# Mutating an antibody against a Tsukamurella DUF7352 protein

On the DUF7352 domain-containing protein from Tsukamurella, the surface covered by this antibody Fv consists of several strand segments and their adjoining loops. It mixes nonpolar side chains, charged groups and exposed backbone.

Target sequence: MSRVVWKFTVPVTDRATVLMDAHLLKWLHVESAGPDMLTVWALVRPAADGNARRYVLHVHGTGHTLSERAGRHVGSVSWHGIKTTDLLAGPVAEPIVFVWHVFAETGTELGIGTAA

Starting antibody: VH: DVQLQESGPSLVKPSQTLSLTCSVTGDSVARNYWSWIRKFPGNRLEYMGYVDDRGEATYNPSLKSRISITRDTSKNQYYLDLNSVTTEDTATYYCANYFGKYWGQGTLVTVSA VL: DIVLTQSPATLSVTPGNSVSLSCRASQSVNQKLHWYQQKSHESPRLLIKYVNLLESGIPSRFRGRGRGTRFRLSINSVETEDFGMYFCQQADRPPFTFGGGTKLEIK

A model of the two together, with the target as the first chain:
């Protein structure tokens, strides 16, 4: 079966689930898609059997304990936003940066050189 | 090789519960994701929801207060229950796998007083 | 909900000619756009998944293309067995939604 790169949008959660009718070879890249969303790219081999396959990405903020099944680091992304705080003297707007570190779940990537 | 077959009543009265069974052969209900889709008169298709490989269901929000999708892995079946039906629920109901490769034949359910 | 708008509603064609059917999404579907055929008294049949991947057993005269929010299904040299309804579907985010369909009929 041919190899192809697919793109997915997932929420920022400790365990982001991706369903596909393909075999996952490797997570390739991640980018921010807003304050609570990520875009992720995967090298996959499409499957003909119609079966849903669940793959998990583990997403953690800086300083947070990694989940036990967080494996290979896929990438880290930043989202730059504005935080508005209402104070007695009036609203204050300040820049804020979120950094998310994304890991493939252990044992789920087949690898680029895997024969079909 | 994988086959799905809907079964259940073809006529249901308003306010009752519509209950359908999908029987699966050639694959295990426990191993995959399974869906219910319906087609209204006028050719409009609606994705109703699915049950996953852990037995947890996800529903179309338009139906969430009335719908239940469950399974019995020992019988290799999964089920649709739709409560409090009205004539607007008249449709052909299909079971299908999650990615839509295999579909049942469909069963017309008429909701009529 | 992501709305899929199919056009035209009805397309009349003489067998042997080629046609193209449109599906427009109200927002991006991240290439999770699928095409189904449904003939009278039959269940939907998956033709193309992920915009342009032909399902096993589907004739090569069917071809999908598109990007962003605009997608097309092409049928080269329409055969008599191809008449029926065609639906696009997005499966990117719940609730998954279908287009209103295009009826392909003999001219």
């Amino acid at each position: 079966m041919s190899r192809v790169v697919w793109k997915f949008t997932v929420p920022v959660t400790d365990r982001a689930t991706v369903l596909m009718d393909a075999h996952l070879l490797k997570w390739l890249h991640v980018e921010s898609a807003g304050p609570d969303m990520l875009t992720v790219w995967a090298l996959v081999r499409p499957a003909a059997d119609g079966n849903a396959r669940r793959y998990v990405l583990h997403v953690h903020g800086t300083g947070h304990t990694l989940s036990e099944r967080a494996g290979r680091h896929v990438g880290s992304v930043s989202w730059h936003g504005i935080k508005t705080t209402d104070l007695l003297a009036g609203p204050v707007a300040e820049p804020i940066v979120f950094v998310w570190h994304v890991f493939a779940e252990t044992g789920t990537e087949l690898g680029i050189g895997t024969a079909a | 090789d994988v086959q799905l077959q809907e079964s259940g009543p073809s006529l249901v009265k308003p306010s009752q519960t519509l209950s359908l069974t999908c029987s699966v052969t050639g694959d295990s209900v426990a191993r995959n994701y399974w869906s219910w889709i319906r087609k209204f008169p006028g050719n409009r298709l609606e994705y109703m929801g699915y049950v996953d490989d852990r037995g947890e269901a996800t529903y179309n929000p338009s139906l969430k207060s009335r719908i239940s999708i469950t399974r019995d892995t020992s019988k290799n079946q999964y089920y649709l229950d739709l409560n409090s039906v009205t004539t607007e629920d008249t449709a052909t109901y299909y079971c299908a796998n999650y990615f839509g490769k295999y579909w049942g034949q469909g069963t017309l359910v008429t909701v009529s007083a | 909900d992501i709305v899929l708008t199919q056009s035209p509603a009805t397309l009349s064609v003489t067998p042997g000619n080629s046609v193209s059917l449109s599906c427009r999404a109200s927002q991006s579907v991240n290439q999770k756009l699928h095409w189904y055929q449904q003939k009278s008294h039959e269940s939907p049949r998956l033709l193309i998944k992920y915009v342009n991947l032909l399902e096993s057993g589907i004739p090569s005269r069917f071809r999908g293309r598109g990007r962003g929010t605009r997608f097309r299904l092409s049928i080269n040299s329409v055969e008599t067995e191809d008449f029926g309804m065609y639906f696009c579907q997005q499966a990117d985010r719940p609730p998954f939604t279908f287009g209103g369909g295009t009826k392909l009929e003999i001219k």

The strands contribute residues such as Trp6 to Thr9, Leu19, Met20, Pro46 and Arg54, while the loops contribute Asp21 and Ala47 to Ala52. Target residues have no prefix, and H: and L: mark the antibody's heavy and light chains. Numbering is sequential along each chain and follows no antibody scheme.

All structures and outcomes are computed rather than measured, with each effect judged by comparing the scores of predicted interfaces. Each design is built from the running best, initially the starting antibody, and compared with it.

## 1. L:tyrosine 50 to leucine

L:Tyr50, in CDR-L2, rests against Trp6 and Asp21 and hydrogen-bonds to Asp21. How does leucine fare in its place?

Result: Predicted binding is reduced, and the starting antibody stays. The complex cannot be modelled reliably, so the new contacts are unknown. Leucine lacks the flat ring and the hydroxyl, and either loss could matter beside a tryptophan and a carboxylate.

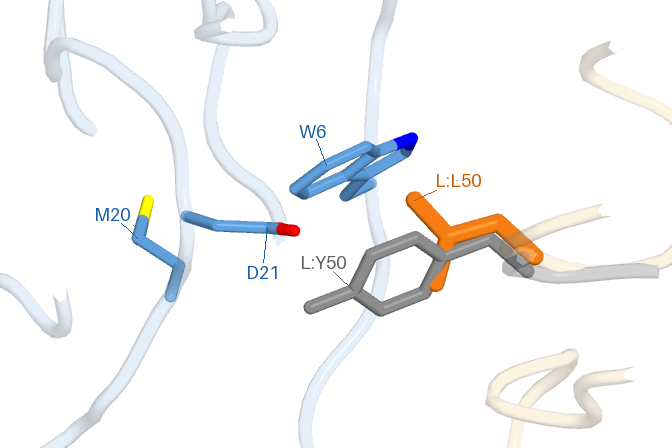
L:tyrosine 50 to leucine, overlaid on the earlier pose, with the old side chain gray, the new one orange, and target residues Trp6, Met20 and Asp21 blue. These views use one predicted model apiece and draw its polar contacts as dashes; the text follows the consensus of the predictions, so the two can differ.

## 2. H:phenylalanine 99 to histidine

H:Phe99, in CDR-H3, lies against Leu19, Met20, Asp21 and Ala52. What happens with histidine's smaller, more polar ring?

Result: The design is inferior by the score and is dropped. Its placement on the target is uncertain. This largely nonpolar patch probably offers little to repay histidine's nitrogens for the water they would lose on burial.

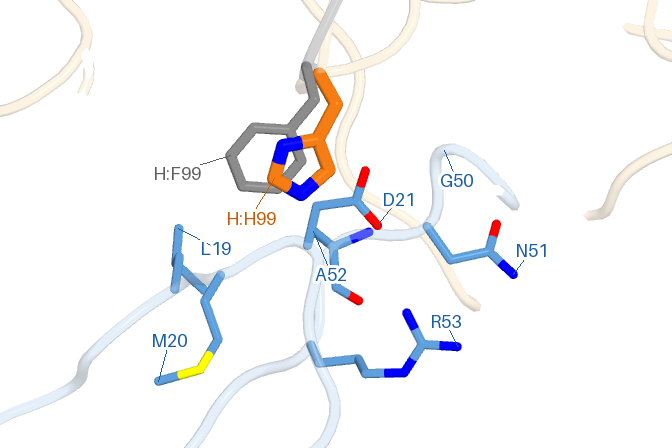
H:phenylalanine 99 to histidine, near Leu19, Met20, Asp21 and Ala52.

## 3. L:lysine 49 to asparagine

The framework residue L:Lys49 forms a salt bridge with Asp21 and a hydrogen bond to the backbone of Ala47. What does a short, neutral amide do here?

Result: This design is predicted to bind worse, so lysine stays. No dependable binding geometry emerges. Asparagine cannot form the salt bridge and is probably too short to reach lysine's partners.

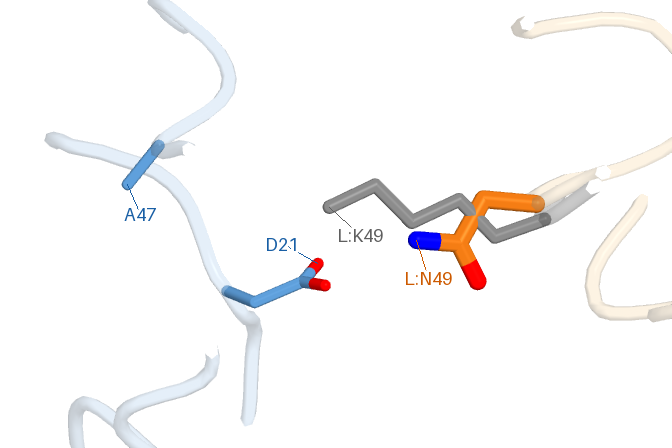
L:lysine 49 to asparagine, overlaid on the earlier pose beside Asp21 and Ala47.

## 4. H:tyrosine 33 to glutamate

H:Tyr33, in CDR-H1, covers Leu19 and Ala52 and hydrogen-bonds to the target's Arg54. What comes of trading the ring for a negative charge near that arginine?

Result: Predicted binding is reduced, and the mutation is discarded. The model cannot place the antibody with confidence. Any attraction to Arg54 seems insufficient to offset removing the ring and putting a charge beside nonpolar residues.

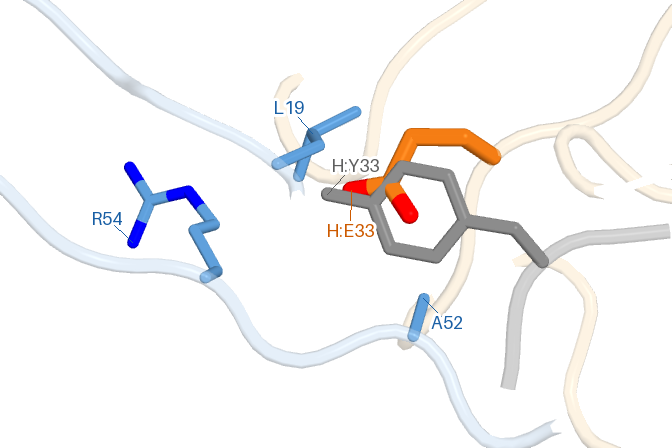
H:tyrosine 33 to glutamate, with Leu19, Ala52 and Arg54.

## 5. L:phenylalanine 96 to proline

L:Phe96, in CDR-L3, makes no consistent contact with the target. Does proline here make a difference?

Result: The design is superior by the score and becomes the running best. L:Pro96 has no lasting target contact either. Elsewhere, L:Gln31 gains a hydrogen bond to the backbone of Lys7, and H:Asn32 stops resting against Asn51. Direct contacts do not explain the gain, though proline may restrict the loop or adjust how the antibody's domains meet.

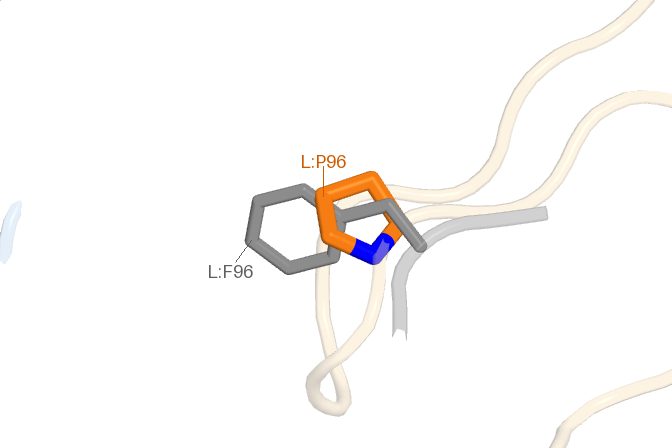
L:phenylalanine 96 to proline, with no target residue near enough to draw.

## 6. H:aspartate 53 to tyrosine

H:Asp53, in CDR-H2, makes a salt bridge with the target's Arg54. Aromatic rings can also associate with arginine, so how does tyrosine compare?

Result: It is predicted to bind far worse, and design 5 stands. The modelled arrangement is too uncertain to show new contacts. Loss of the charge pair is the likely cause, perhaps compounded by tyrosine's bulk.

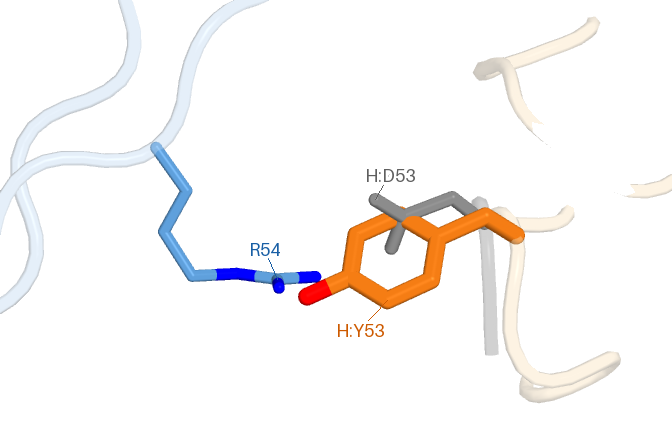
H:aspartate 53 to tyrosine, overlaid on the earlier pose beside the target's Arg54.

## 7. H:tyrosine 33 to glutamate, alongside L:Pro96

In design 5, H:Tyr33 still contacts Leu19 and Ala52 and hydrogen-bonds to Arg54. How does glutamate fare in this background?

Result: Predicted binding is greatly reduced relative to design 5, which remains the running best. Again, no trustworthy pose is found. A loss in both backgrounds strengthens the inference that this position needs a nonpolar face against Leu19 and Ala52.

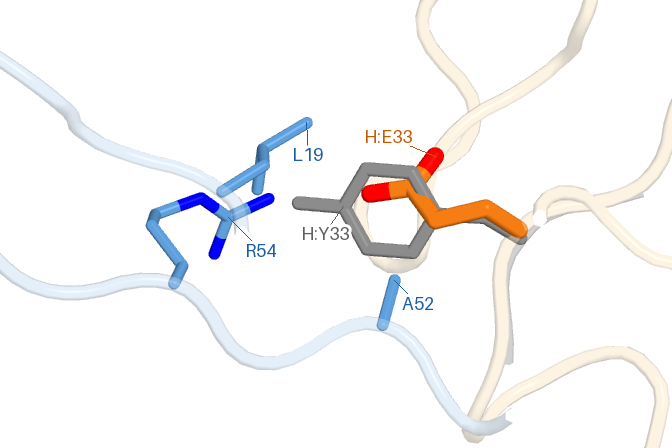
H:tyrosine 33 to glutamate, overlaid on the earlier pose with Leu19, Ala52 and Arg54.

## 8. H:tyrosine 33 to phenylalanine and L:glutamine 31 to asparagine

H:Tyr33 touches Leu19 and Ala52 and hydrogen-bonds to Arg54. L:Gln31, in CDR-L1, lies against Trp6 and Lys7 and hydrogen-bonds to the Lys7 backbone. What follows from removing the hydroxyl of one and shortening the other?

Result: Predicted binding is improved, and both mutations are carried forward. H:Phe33 keeps the Leu19 and Ala52 contacts without the hydrogen bond. L:Asn31 only grazes Trp6 and Lys7, while neighbouring L:Lys32 picks up a bond to the Lys7 backbone. The ring at H:33 appears to matter more than the hydroxyl, but neither mutation can be credited alone.

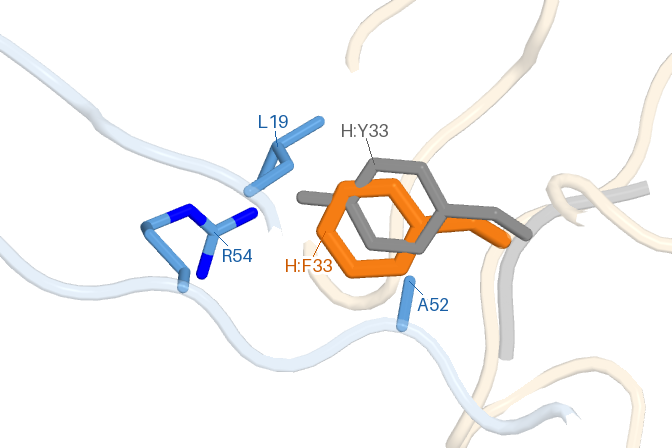
H:tyrosine 33 to phenylalanine, with Leu19, Ala52 and Arg54.

## 9. H:arginine 54 to glutamine and L:asparagine 30 to serine

H:Arg54, in CDR-H2, leans on the target's Arg54, close to its positive charge and that of Arg15. L:Asn30, in CDR-L1, hydrogen-bonds to Thr9. What is the net effect of a neutral residue at the first site and a smaller one at the second?

Result: The pair is inferior by the score, leaving design 8 in place. H:Gln54 merely brushes Arg54. L:Ser30 lacks the Thr9 bond and scarcely reaches Lys7, and L:Lys32 loses its bond to the Lys7 backbone. These losses may outweigh any relief of repulsion, although each mutation's share is unknown.

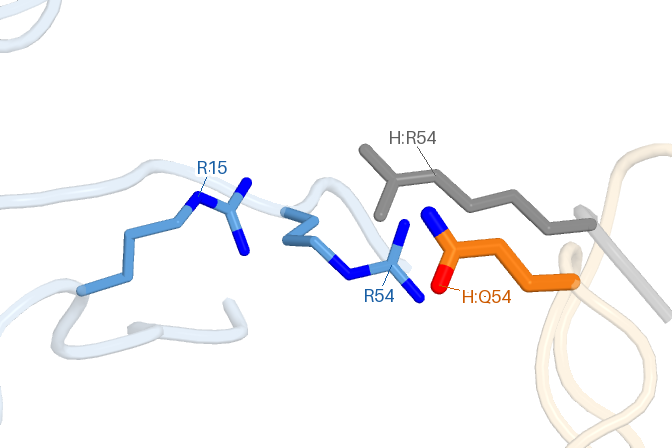
H:arginine 54 to glutamine, with the target's Arg15 and Arg54.

## 10. H:tyrosine 98 to tryptophan

H:Tyr98, in CDR-H3, sits against Leu19 and Ala52. How does this patch respond to a larger ring system?

Result: The design is predicted to bind worse, and tyrosine is kept. H:Trp98 holds the old contacts and adds Met20, but H:Phe99 loses Met20 and Ala52 and meets Gly50 instead. Tryptophan seems to gain its extra surface by displacing its neighbour.

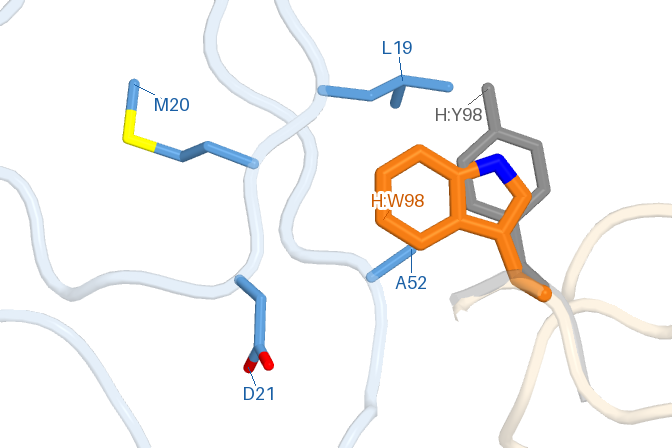
H:tyrosine 98 to tryptophan, with Leu19, Met20, Asp21 and Ala52.

## 11. H:phenylalanine 99 to leucine

In the running best, H:Phe99 contacts Met20, Asp21 and Ala52. What happens if the side chain stays nonpolar but has no ring?

Result: Predicted binding is reduced, so design 8 stays. H:Leu99 touches Asp21 and Gly50 and forms a backbone-to-backbone hydrogen bond with Gly50, but leaves Met20 and Ala52. H:Lys101 loses contact with Gly50, while H:Asn32 gains a bond to Asn51 and L:Asn31 settles against Trp6. Together with the histidine result, this suggests that the site favors a side chain that is both aromatic and nonpolar.

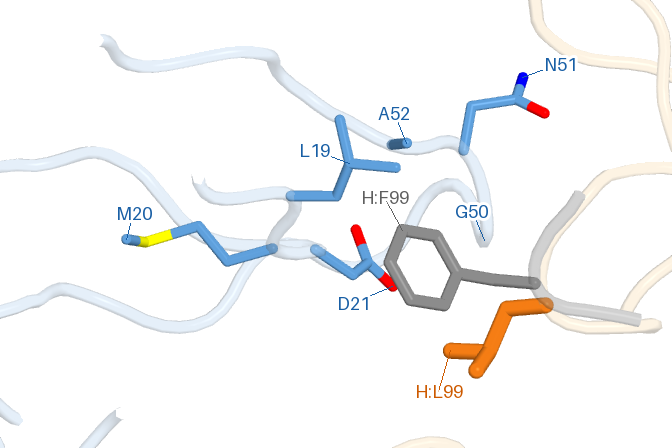
H:phenylalanine 99 to leucine, with Met20, Asp21, Gly50 and Ala52.

## 12. H:lysine 101 to histidine

H:Lys101, in CDR-H3, runs along Asp49 and Gly50 and hydrogen-bonds to the backbone of Ala48. How does histidine compare on this loop?

Result: It is far inferior by the score and is not kept. H:His101 retains only the Gly50 contact, though H:Asn32 gains a hydrogen bond to Asn51. Shorter and mostly neutral, histidine probably can neither reach the Ala48 backbone nor complement the acidic Asp49 as lysine does.

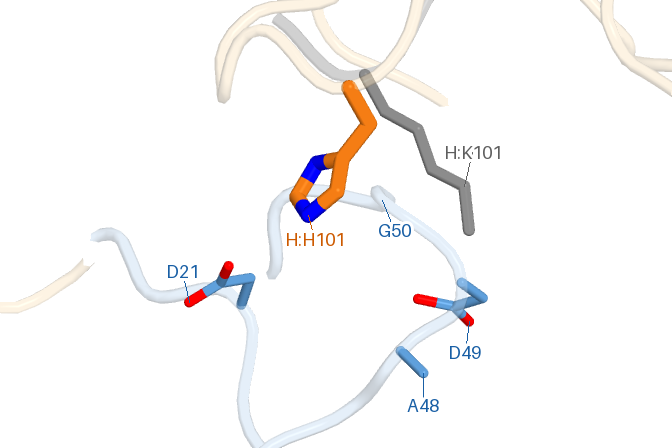
H:lysine 101 to histidine, with Asp21, Ala48, Asp49 and Gly50.

## 13. H:aspartate 52 to methionine

H:Asp52, in CDR-H2, forms a salt bridge with the target's Arg54. What does a flexible, nonpolar side chain do here?

Result: Predicted binding is sharply reduced, and aspartate stays. H:Met52 makes only glancing contact with Arg54, and H:Arg54 no longer rests against that residue. H:Glu56 forms a new salt bridge to it, and H:Asn32 bonds to Asn51. A nearby acid apparently cannot make up for losing the carboxylate at H:52.

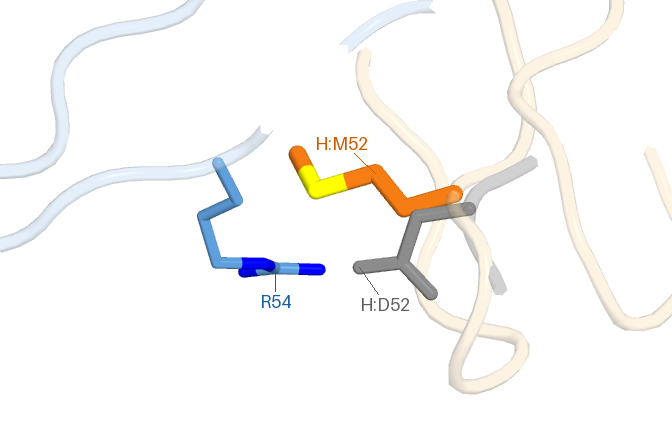
H:aspartate 52 to methionine, with the target's Arg54.

## 14. H:phenylalanine 99 to aspartate

H:Phe99 lies against Met20, Asp21 and Ala52. What is the effect of a small, acidic residue in its place?

Result: This design is predicted to bind far worse than design 8 and is dropped. The model settles on no reliable arrangement. Aspartate would remove the ring from a mostly nonpolar patch and bring a like charge toward Asp21, which plausibly accounts for the size of the loss.

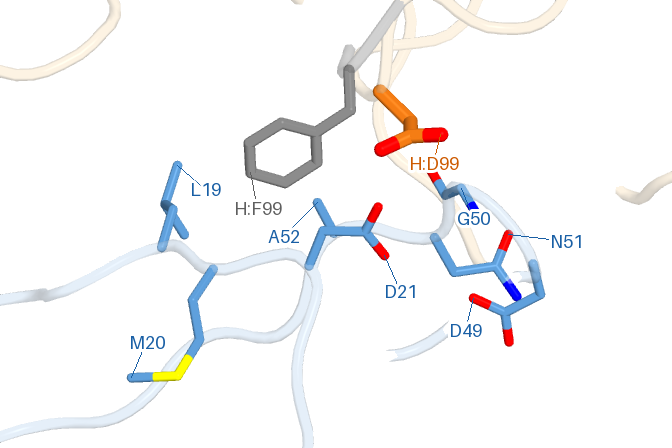
H:phenylalanine 99 to aspartate, overlaid on the earlier pose near Leu19, Met20, Asp21 and Ala52.

## 15. H:aspartate 52 to glycine and L:leucine 53 to methionine

H:Asp52 pairs with the target's Arg54, and L:Leu53, in CDR-L2, rests on Pro46. What happens when the first side chain is removed and the second lengthened?

Result: Predicted binding is reduced, and neither mutation is kept. H:Gly52 has no persistent target contact, whereas L:Met53 still meets Pro46. Given design 13, the missing salt bridge is the likelier cause, but L:Met53 is not tested alone.

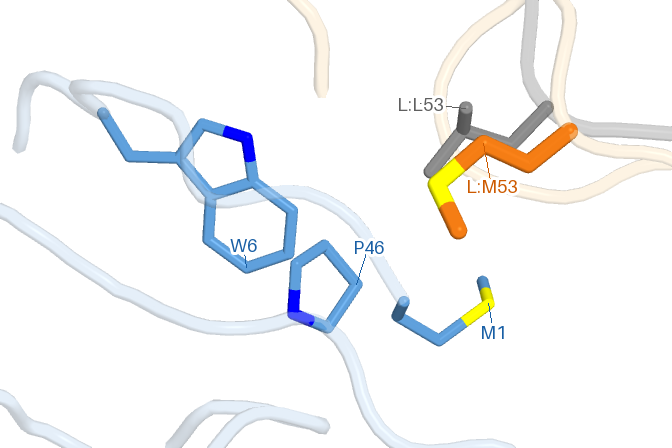
L:leucine 53 to methionine, with Met1, Trp6 and Pro46.

## 16. L:lysine 32 to glutamine

L:Lys32, in CDR-L1, hydrogen-bonds to the backbone of Lys7 and lies against Phe8. How does a neutral amide fare here?

Result: The design is predicted to bind better and becomes the running best. L:Gln32 preserves lysine's contacts. New packing appears between L:Asn30 and Phe8, L:Asn31 and Trp6, and H:Phe99 and Leu19. Glutamine may help by supplying the hydrogen bond without a positive charge near Lys7, letting the loop sit more snugly.

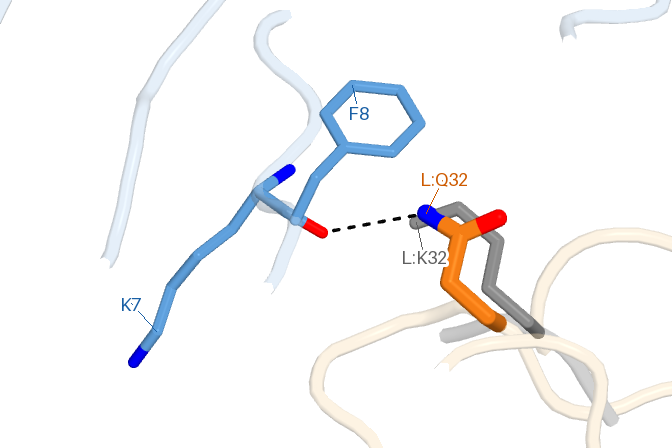
L:lysine 32 to glutamine, with Lys7 and Phe8.

## 17. H:phenylalanine 33 to tryptophan and H:asparagine 97 to serine

H:Phe33 now contacts Leu19, Ala52 and Arg54, while H:Asn97, in CDR-H3, hydrogen-bonds to the backbone of Gly50. What comes of enlarging the ring and shortening the polar side chain?

Result: The combination is inferior by the score, so design 16 stands. H:Trp33 touches the same residues as before, and H:Ser97 makes no stable contact. H:Asn32 gains a bond to the Ala52 backbone, while L:Asn31 loses the bond to the Lys7 backbone that it has in design 16. Serine may be too short to reach Gly50, but the larger ring could also contribute.

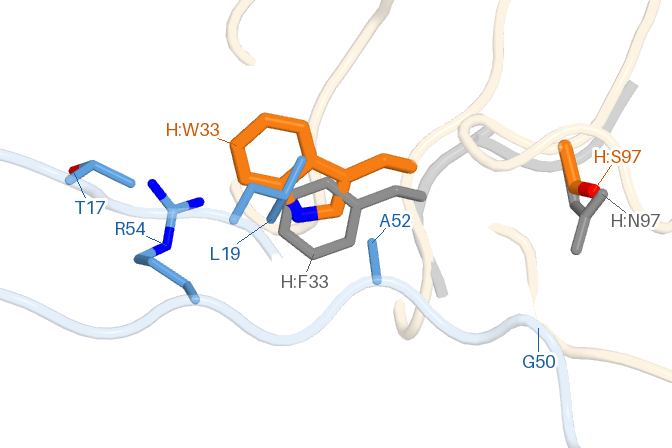
H:phenylalanine 33 to tryptophan and H:asparagine 97 to serine, with Leu19, Gly50, Ala52 and Arg54.

## What this target wants from a binder

Design 16 is the overall best, far superior to the start by the score and with a confidently predicted interface. It carries H:tyrosine 33 to phenylalanine, L:glutamine 31 to asparagine, L:lysine 32 to glutamine and L:phenylalanine 96 to proline.

Final antibody: VH: DVQLQESGPSLVKPSQTLSLTCSVTGDSVARNFWSWIRKFPGNRLEYMGYVDDRGEATYNPSLKSRISITRDTSKNQYYLDLNSVTTEDTATYYCANYFGKYWGQGTLVTVSA VL: DIVLTQSPATLSVTPGNSVSLSCRASQSVNNQLHWYQQKSHESPRLLIKYVNLLESGIPSRFRGRGRGTRFRLSINSVETEDFGMYFCQQADRPPPTFGGGTKLEIK

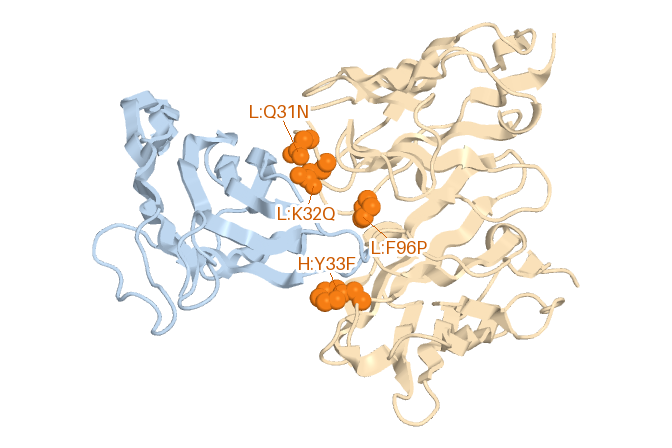
The whole final complex, with the target pale blue, the antibody pale orange and the side chains that differ from the start as orange spheres.

Over Leu19, Met20 and Ala52, the predictions favor the aromatic cluster of H:Phe33, H:Tyr98 and H:Phe99. Around it, they favor complementary charges, with H:Asp52 and H:Asp53 facing the target's Arg54 and L:Lys49 facing Asp21. L:Tyr50 adds a ring and a hydrogen bond at Trp6 and Asp21.

The target's exposed backbone appears to suit hydrogen-bonding side chains of sufficient reach: H:Lys101 for Ala48 and, less certainly, H:Asn97 for Gly50. Along Trp6 to Thr9, the best design uses neutral amides at L:30 to L:32, with the clearest evidence for L:Gln32. Proline is favored at L:96, probably through an indirect effect.

The predictions argue against acids at H:33 or H:99, histidine or leucine at H:99, and tryptophan at H:98. They also disfavor leucine at L:50, giving up either CDR-H2 aspartate, and replacing L:Lys49 or H:Lys101 with a shorter, largely uncharged side chain.